# Mutating a minibinder against 6-phosphogluconolactonase

The target is 6-phosphogluconolactonase from an unclassified Oleiphilus.

Target sequence: MNASSDGSIISIYESADELAEVVAKQWLALSQSGADIHIALSGGTTPKHIFGYIAHSDYANSILWRNLHFWWGDERCVSANDEQSNYGEAMRLLFSHVLIPASNIHPIHGELAQEKALIEFKDEMLACLPSVSDGVNAFPIFDWVMLGIGEDGHTASLFPGQTDYDCAQSAVQATQPSSKQERISLSASVISCAKRVTFIALGKSKASVVREIVDQAEVSKSYPAANIFSRIIASSGCVEWYLDAESAAKLSEH

Starting binder: MRRRRNGISDAEQRRLEAELEDALYRMRQVQRRMEEEGPSDELEREWDRLFGRFVEADIKLRI

In silico complex, binder last:
Amino acid sequence: MNASSDGSIISIYESADELAEVVAKQWLALSQSGADIHIALSGGTTPKHIFGYIAHSDYANSILWRNLHFWWGDERCVSANDEQSNYGEAMRLLFSHVLIPASNIHPIHGELAQEKALIEFKDEMLACLPSVSDGVNAFPIFDWVMLGIGEDGHTASLFPGQTDYDCAQSAVQATQPSSKQERISLSASVISCAKRVTFIALGKSKASVVREIVDQAEVSKSYPAANIFSRIIASSGCVEWYLDAESAAKLSEH
Amino acid sequence: MRRRRNGISDAEQRRLEAELEDALYRMRQVQRRMEEEGPSDELEREWDRLFGRFVEADIKLRI
């Protein structure tokens, strides 16, 4: 089911399994397009579910993994074997179950010092992704950036009060405000330039933040996800929402 | 095709690339065994060891 609000596409799914199958079908279709496709992933409960679903489905063998390249929108500055590693989780749940070339997996190496990890990640994007230049800075272009949203309006590791939306860098250092955990994030600029951005938000706890962003409410002006959403809408870019009935519950029309 | 950004030799690059593919292949075999036999502490530790090798080789190719 698709609903449009403010120029975005809103899709409401009955379950996490239905959402996961939609993602699997689209990865399959993209893998068959004849081009290398670059997808940035996120961490959290919903990506974990999608990974497990795909790994234990017929899609695991149908997707042409050699044509898909996987990146991350953010990463915790921890060892890849740490349970908090987005990279480690995707390796455990998906990439060590399928025939993906090692060279198609592009992690942020969280065990490196934060500054070193940032530099390495920016260099990898520059080397592997097409980019556009403003004459001074190069902006890597992802085919698809898949993001979660926090109840506080953060996305990736772009947090309210610490995000410089005009930063010309492709990636930035970040610190999770409450835990002080160091992170690396794609910048708002690079996310906003992607060919396709999807916000995925499931569950009742997301209903308020989803409504506030979609409606561009005044309170959302402090939300990094709202800034990115508004920029993409203003530029007639492609931004969409994958929701469930609970997270969509405060949207009055779809 | 990825461009090499460090000063390692062509031979060392090929060795590391082969190590990445071998480690990933072996991780897939461990996953298959967990599906067939159920997870165990032994299989989990072996997966962790192989992933550690994979990560180390990947860092050497990048930095």

Every structure and outcome here is a computed prediction, not a laboratory measurement.

## Phe51→Tyr, Ile59→Gln

The sequence containing these mutations is predicted to bind far more loosely than the starting design, our baseline, and has no reliable pose. On the binder's second helix, Phe51 originally rests against target Ala80, Tyr87, Gly88 and Met91, and Ile59 against target His109, Glu111 and Leu112. Both replacements add polar groups, which may be costly to bury.

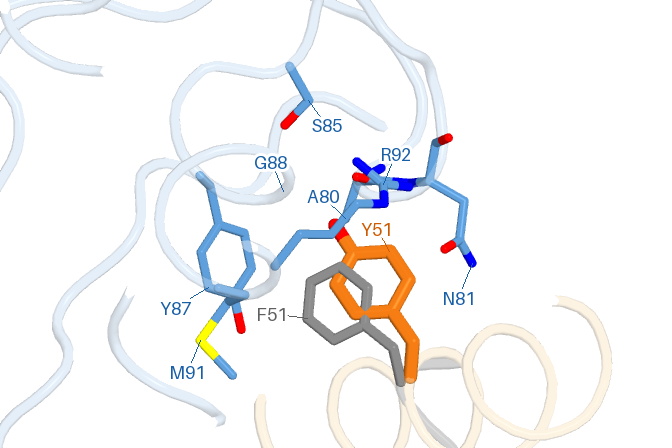
Phe51→Tyr on the baseline pose near target Tyr87, Gly88 and Met91, with the old side chain gray, the new orange and target residues blue. Dashes in these pictures mark polar contacts in a single prediction; a bond that most other predictions lack is treated as absent in the text.

## Leu20→Ile, Arg28→His, Phe51→Met, Arg62→Trp

Modelling indicates greatly impaired binding, with no dependable placement. Position 51 loses its ring, and tryptophan cannot reproduce Arg62's salt bridge to target Glu124. On the first helix, histidine may be too short for Arg28's hydrogen bond to the target's Val98 backbone.

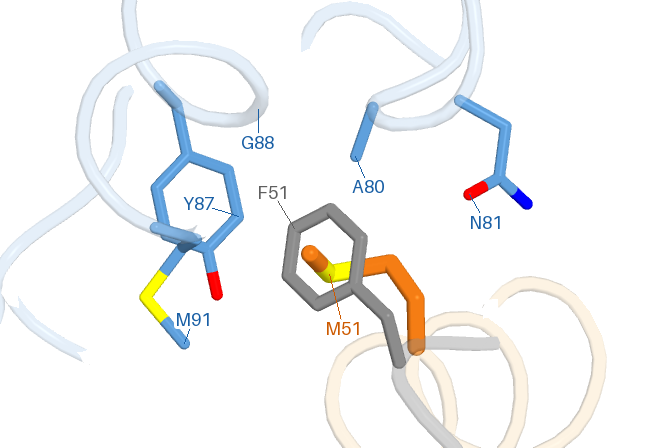
Phe51→Met beside target Ala80, Tyr87, Gly88 and Met91.

## Arg5→Lys, Arg28→Lys, Gln31→Ser, Ile63→Phe

These substitutions reduce predicted affinity. Lys5 gives up the salt bridges to target Glu120 and Glu124, and Lys28 loses target Leu99. Ser31 still hydrogen-bonds to target Ser96 but no longer reaches Arg92 or His97, while Phe63 loses target Lys116. Keeping a residue's charge or polarity does not guarantee keeping its contacts.

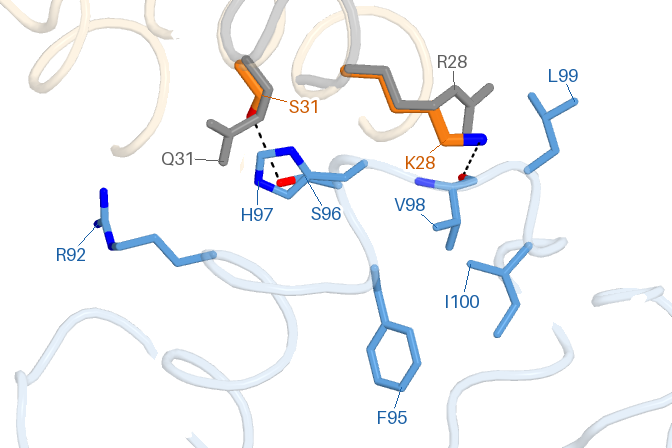
Arg28→Lys and Gln31→Ser along target Ser96, His97, Val98 and Leu99.

## Arg2→Lys, Leu20→Met, Glu35→Arg, Ile59→Phe

This variant is probably a much worse binder, and it adopts a different pose. Glu35's hydrogen bond to target His97 gives way to an Arg35 salt bridge with target Glu124. Met20 shifts from target Ala102 to Asn81, while Lys2 and Phe59 find no lasting partner. The new salt bridge thus reflects a displaced binder.

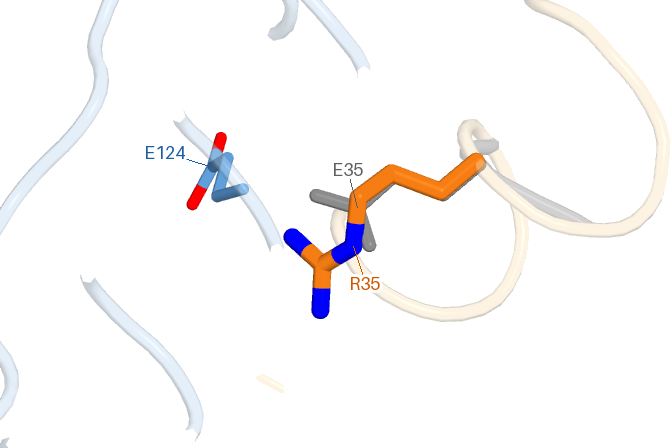
Glu35→Arg near target Glu124, with the old binder overlaid on the new pose.

## Arg5→His, Glu21→Lys, Leu24→Arg, Ile63→Glu

The sequence carrying these mutations is expected to bind far more loosely, and its position is uncertain. Charges replace Leu24, which lies against target Ile100 and Ala102, and Ile63, which lies against target Leu112, Lys116 and Glu120. Burying those charges could be expensive, although reversing Glu21's charge beside target Ala102 may also contribute.

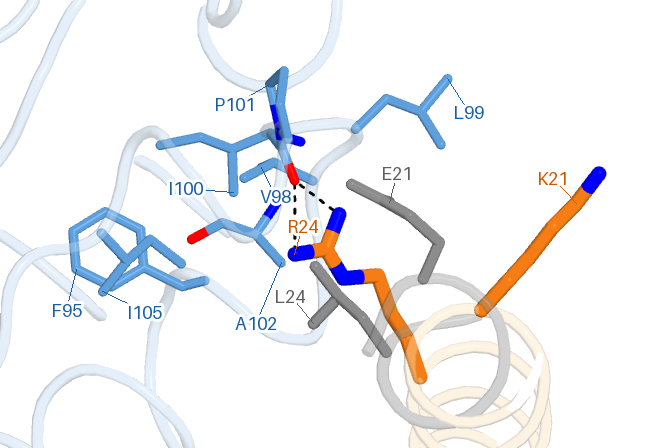
Leu24→Arg and Glu21→Lys near target Ile100, Pro101 and Ala102.

## Arg28→Lys, Asp48→Asn

The prediction for this pair is impaired binding. Asn48 gains a hydrogen bond to target Arg92, and Lys28 keeps its bond to the target's Val98 backbone while trading Leu99 for His97. However, binder Gln31 loses its hold on target Arg92 and Ser96. Disruption at an unmutated neighbor can apparently outweigh a local gain.

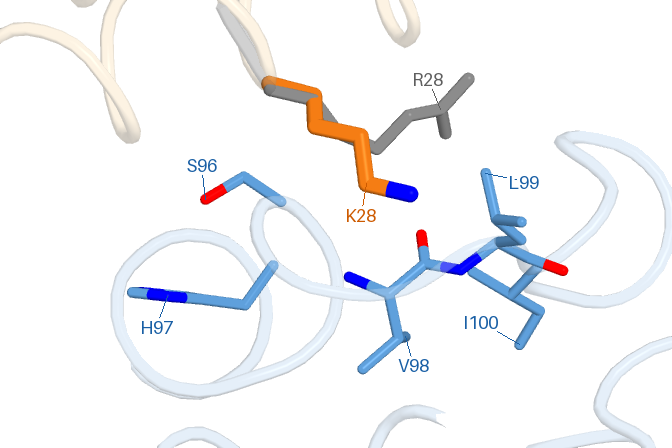
Arg28→Lys beside target Ser96, His97, Val98 and Leu99.

## Arg4→His, Arg62→Lys

These substitutions enhance predicted affinity, and the variant becomes the baseline. Lys62 preserves the salt bridge to target Glu124 and packs against Glu120 where arginine met His109. Position 4 has no persistent target contact before or after. Lysine's fit to this acidic patch is the likelier explanation, though neither mutation is tested alone.

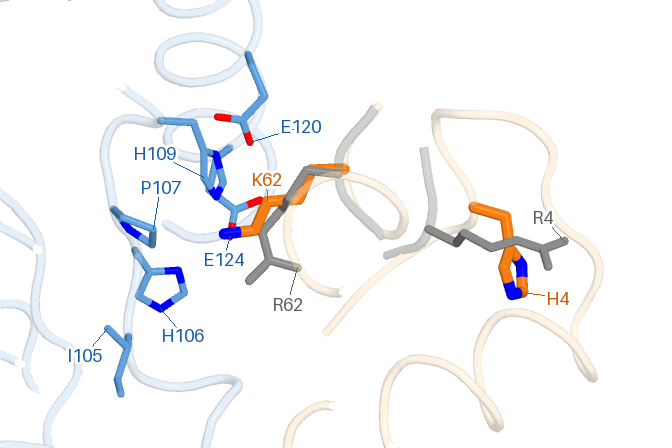
Arg62→Lys and Arg4→His, with target His109, Glu120 and Glu124.

## Arg3→Tyr, Gln13→Ala, Ile63→Val

This variant is probably a better binder, and all its mutations are carried forward. In the binder's N-terminal loop, Tyr3 settles against target Glu124, Ala127 and Cys128, where arginine made no stable contact. Val63 adds target Leu112, while position 13 stays outside the interface. The added packing plausibly outweighs binder Arg5's lost salt bridge to target Glu124.

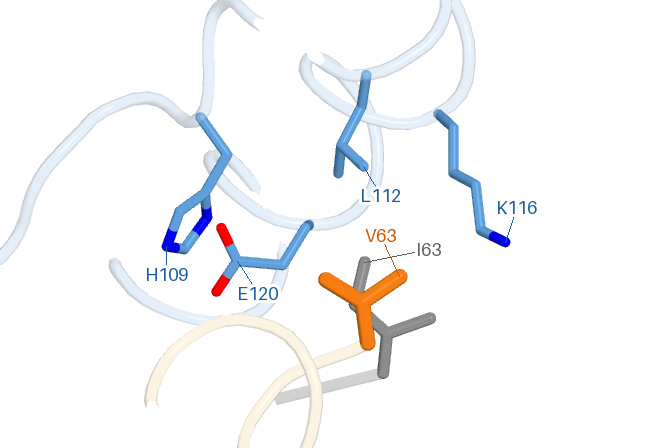
Ile63→Val near target Leu112, Lys116 and Glu120.

## Leu20→Ile, Leu24→Asn, Glu44→Met, Lys62→His

The resulting sequence is predicted to bind much more loosely, without a credible pose. Asn24 brings a polar amide to target Ile100 and Ala102. Methionine cannot keep Glu44's salt bridge to target Arg92, and mostly neutral histidine is a poor substitute for Lys62 opposite target Glu124. Any of these could matter.

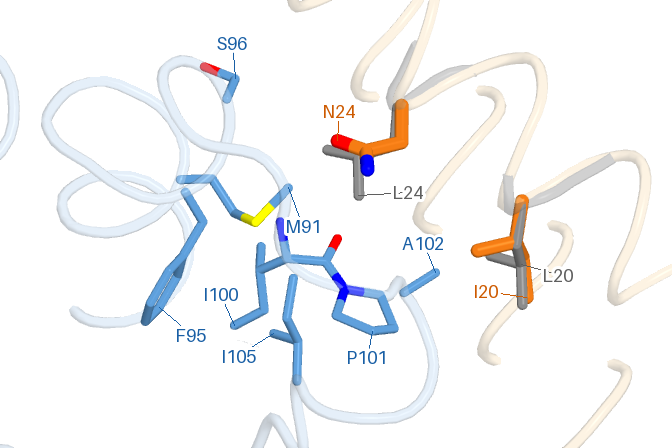
Leu24→Asn and Leu20→Ile on the baseline pose, near target Ile100 and Ala102.

## Leu24→Met, Glu35→Val, Phe51→Trp, Lys62→Asp

Modelling points to severely impaired binding and leaves the pose unresolved. Asp62 would face target Glu124 with a like charge. Trp51 is bulkier than the phenylalanine lying against target Gly88 and Met91, so it may not fit, although the other mutations obscure its effect.

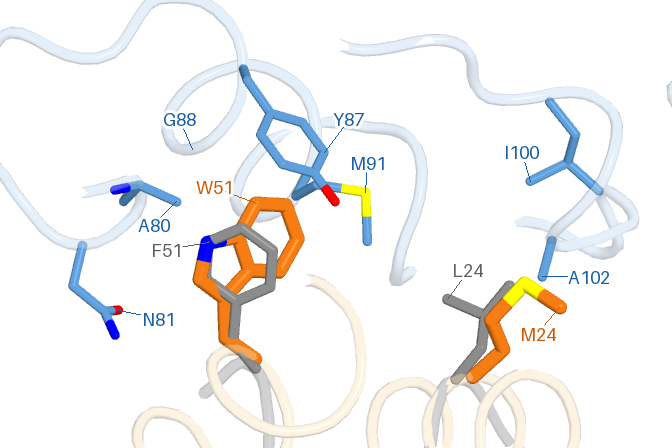
Phe51→Trp and Leu24→Met on the baseline pose, near target Tyr87, Met91 and Ile100.

## Arg2→Gly, Leu20→Ala, Gln31→Asn, Lys62→Arg

These substitutions are roughly neutral for predicted affinity, so the baseline stands. Gly2 loses target Ala102 and Ser103, and Ala20, like leucine, only grazes Ala102. Asn31 hydrogen-bonds to target Ser96, and Arg62 retains the bridge to target Glu124. Binder Arg5 regains salt bridges while Tyr3 loses packing, so gains and losses may cancel.

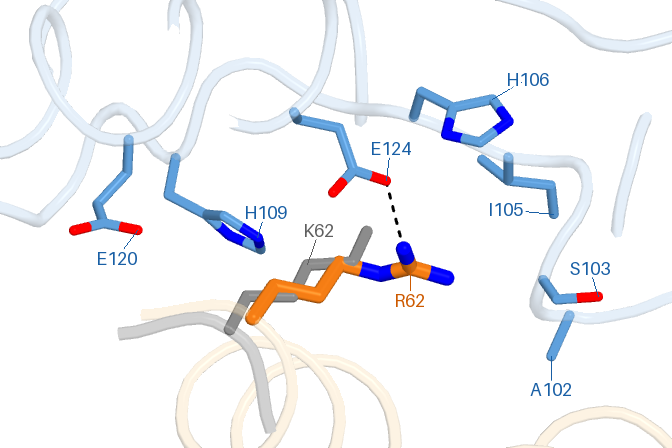
Lys62→Arg near target His109, Glu120 and Glu124.

## Glu35→Ala, Phe54→His

This pair probably makes a far worse binder. Phe54 formerly packed against target Met91 and Ala102, but neither His54 nor Ala35 holds a target contact as the binder shifts. Binder Arg2 and Gln31 also lose interactions. Glu35 only brushed target His56 and His97, so its contacts offer little explanation.

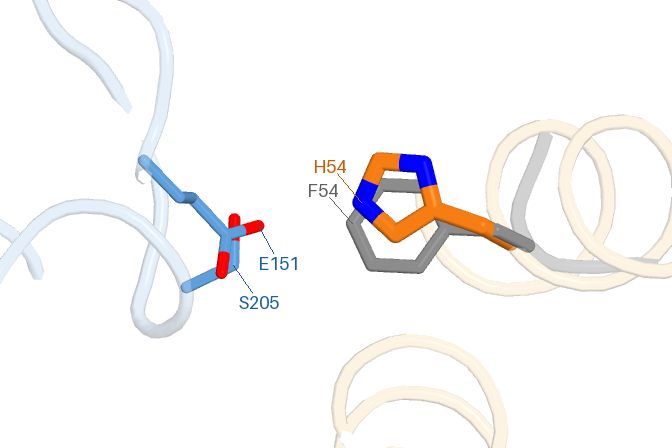
Phe54→His with target Glu151 and Ser205, the old binder overlaid on the new pose.

## Arg2→Gly, Leu20→Ala, Gln31→Asn, Phe54→His

The sequence containing these mutations is predicted to bind more tightly and becomes the baseline. His54 gives up target Met91 but keeps Ala102 and hydrogen-bonds to Tyr87. Asn31 bonds to target Ser96 and His97, while Gly2 and Ala20 make only glancing contact.

The first three mutations were neutral alongside Lys62→Arg, suggesting a benefit from His54, from retaining Lys62, or both. Histidine is evidently acceptable at 54, so its earlier setback may reflect Glu35→Ala or the differing context.

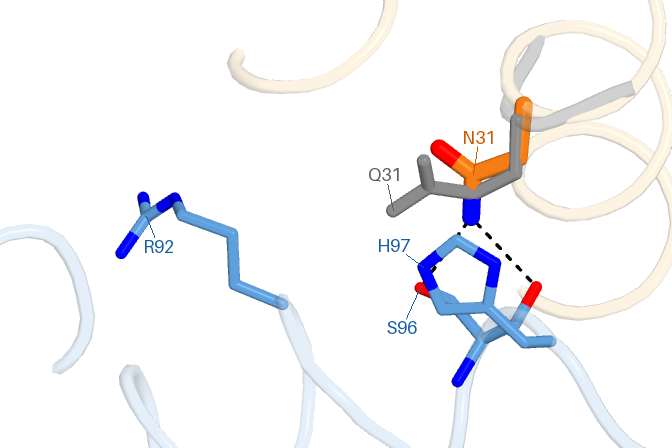
Gln31→Asn beside target Arg92, Ser96 and His97.

## Arg28→Ile, Asp48→His, Phe51→Ser, Lys62→Tyr

The computed result is greatly impaired binding. Ile28 still touches target Ser96 and Leu99 but cannot hydrogen-bond to the Val98 and Ile100 backbone. His48 and Tyr62 forfeit salt bridges to target Arg92 and Glu124, respectively. Ser51 vacates the patch around target Tyr87 and Met91. New packing by binder Glu21 and Leu24 apparently cannot compensate.

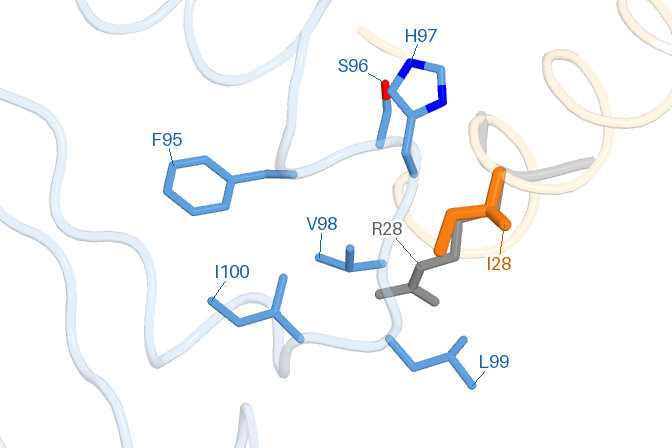
Arg28→Ile along target Ser96, Val98, Leu99 and Ile100.

## Phe51→Glu, Asp58→Glu, Ile59→Leu, Lys62→Ile

These substitutions sharply reduce predicted affinity, and no trustworthy pose emerges. Glu51 puts charge on a largely nonpolar patch, and Ile62 cannot form a salt bridge with target Glu124. These changes could mask any effect of the milder mutations at 58 and 59, which both contact target His109 in the baseline.

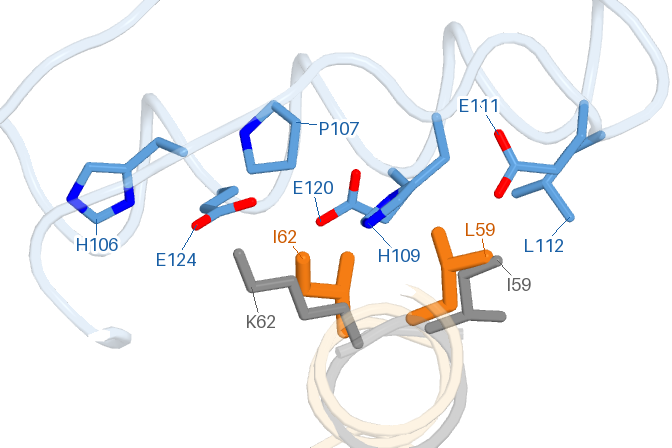
Lys62→Ile and Ile59→Leu on the baseline pose, near target His109, Leu112 and Glu124.

## Ser9→Pro, His54→Tyr, Ile59→Thr

This variant is probably a worse binder. Tyr54 trades the hydrogen bond to target Tyr87 for one to the Ala102 backbone and regains Met91. Thr59 hydrogen-bonds to target Glu111 but loses isoleucine's packing. Pro9 makes no lasting contact, yet may reshape the binder's N-terminal loop, since Tyr3 leaves its target patch.

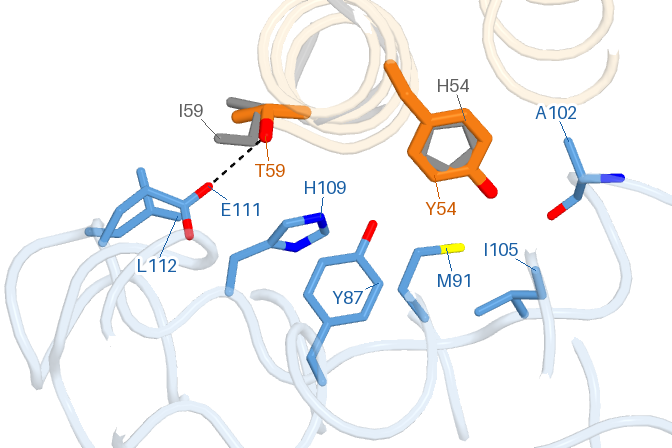
His54→Tyr and Ile59→Thr near target Tyr87, Ala102, Glu111 and Leu112.

## The resulting design

The best design overall combines Arg2→Gly, Arg3→Tyr, Arg4→His, Gln13→Ala, Leu20→Ala, Gln31→Asn, Phe54→His, Arg62→Lys and Ile63→Val. It is predicted to bind far better than the start, with a confidently modelled interface.

Final binder: MGYHRNGISDAEARRLEAEAEDALYRMRQVNRRMEEEGPSDELEREWDRLFGRHVEADIKLKV

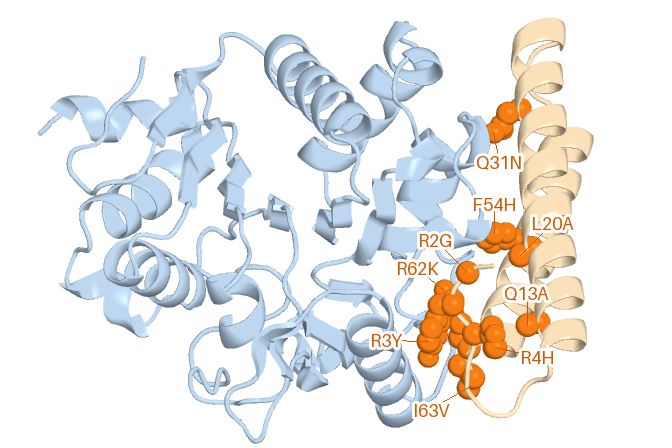
The final complex, with the target pale blue, the binder pale orange and side chains differing from the start as orange spheres.

## What the target wants

Because mutations always came in groups, these preferences are inferences. The predictions favor a hydrophobic center, with binder Phe51 against target Ala80, Tyr87, Gly88 and Met91, flanked by binder Trp47 and Val55. They also favor Leu24 near target Ala102 and Ile59 against target His109 and Leu112. Every variant altering 24, 51 or 59 fares worse.

Around this center, they favor polar side chains of suitable reach: Arg28 for the target's Val98 and Ile100 backbone, asparagine or glutamine at 31 for target Ser96 and His97, His54 for target Tyr87, and Asp58 for target His109. Binder Glu21 bonds to the target's Ala102 backbone, and Asp48 pairs with target Arg92. Position 62 suits lysine or arginine opposite target Glu124, while Tyr3 and Val63 add packing at the edges. Positions 2 and 20 tolerate small residues.

The predictions argue against putting polar groups in the hydrophobic center, replacing Arg28 or removing the positive charge at 62. They also favor keeping Glu35, whose replacement always accompanies a large predicted loss despite its modest contacts.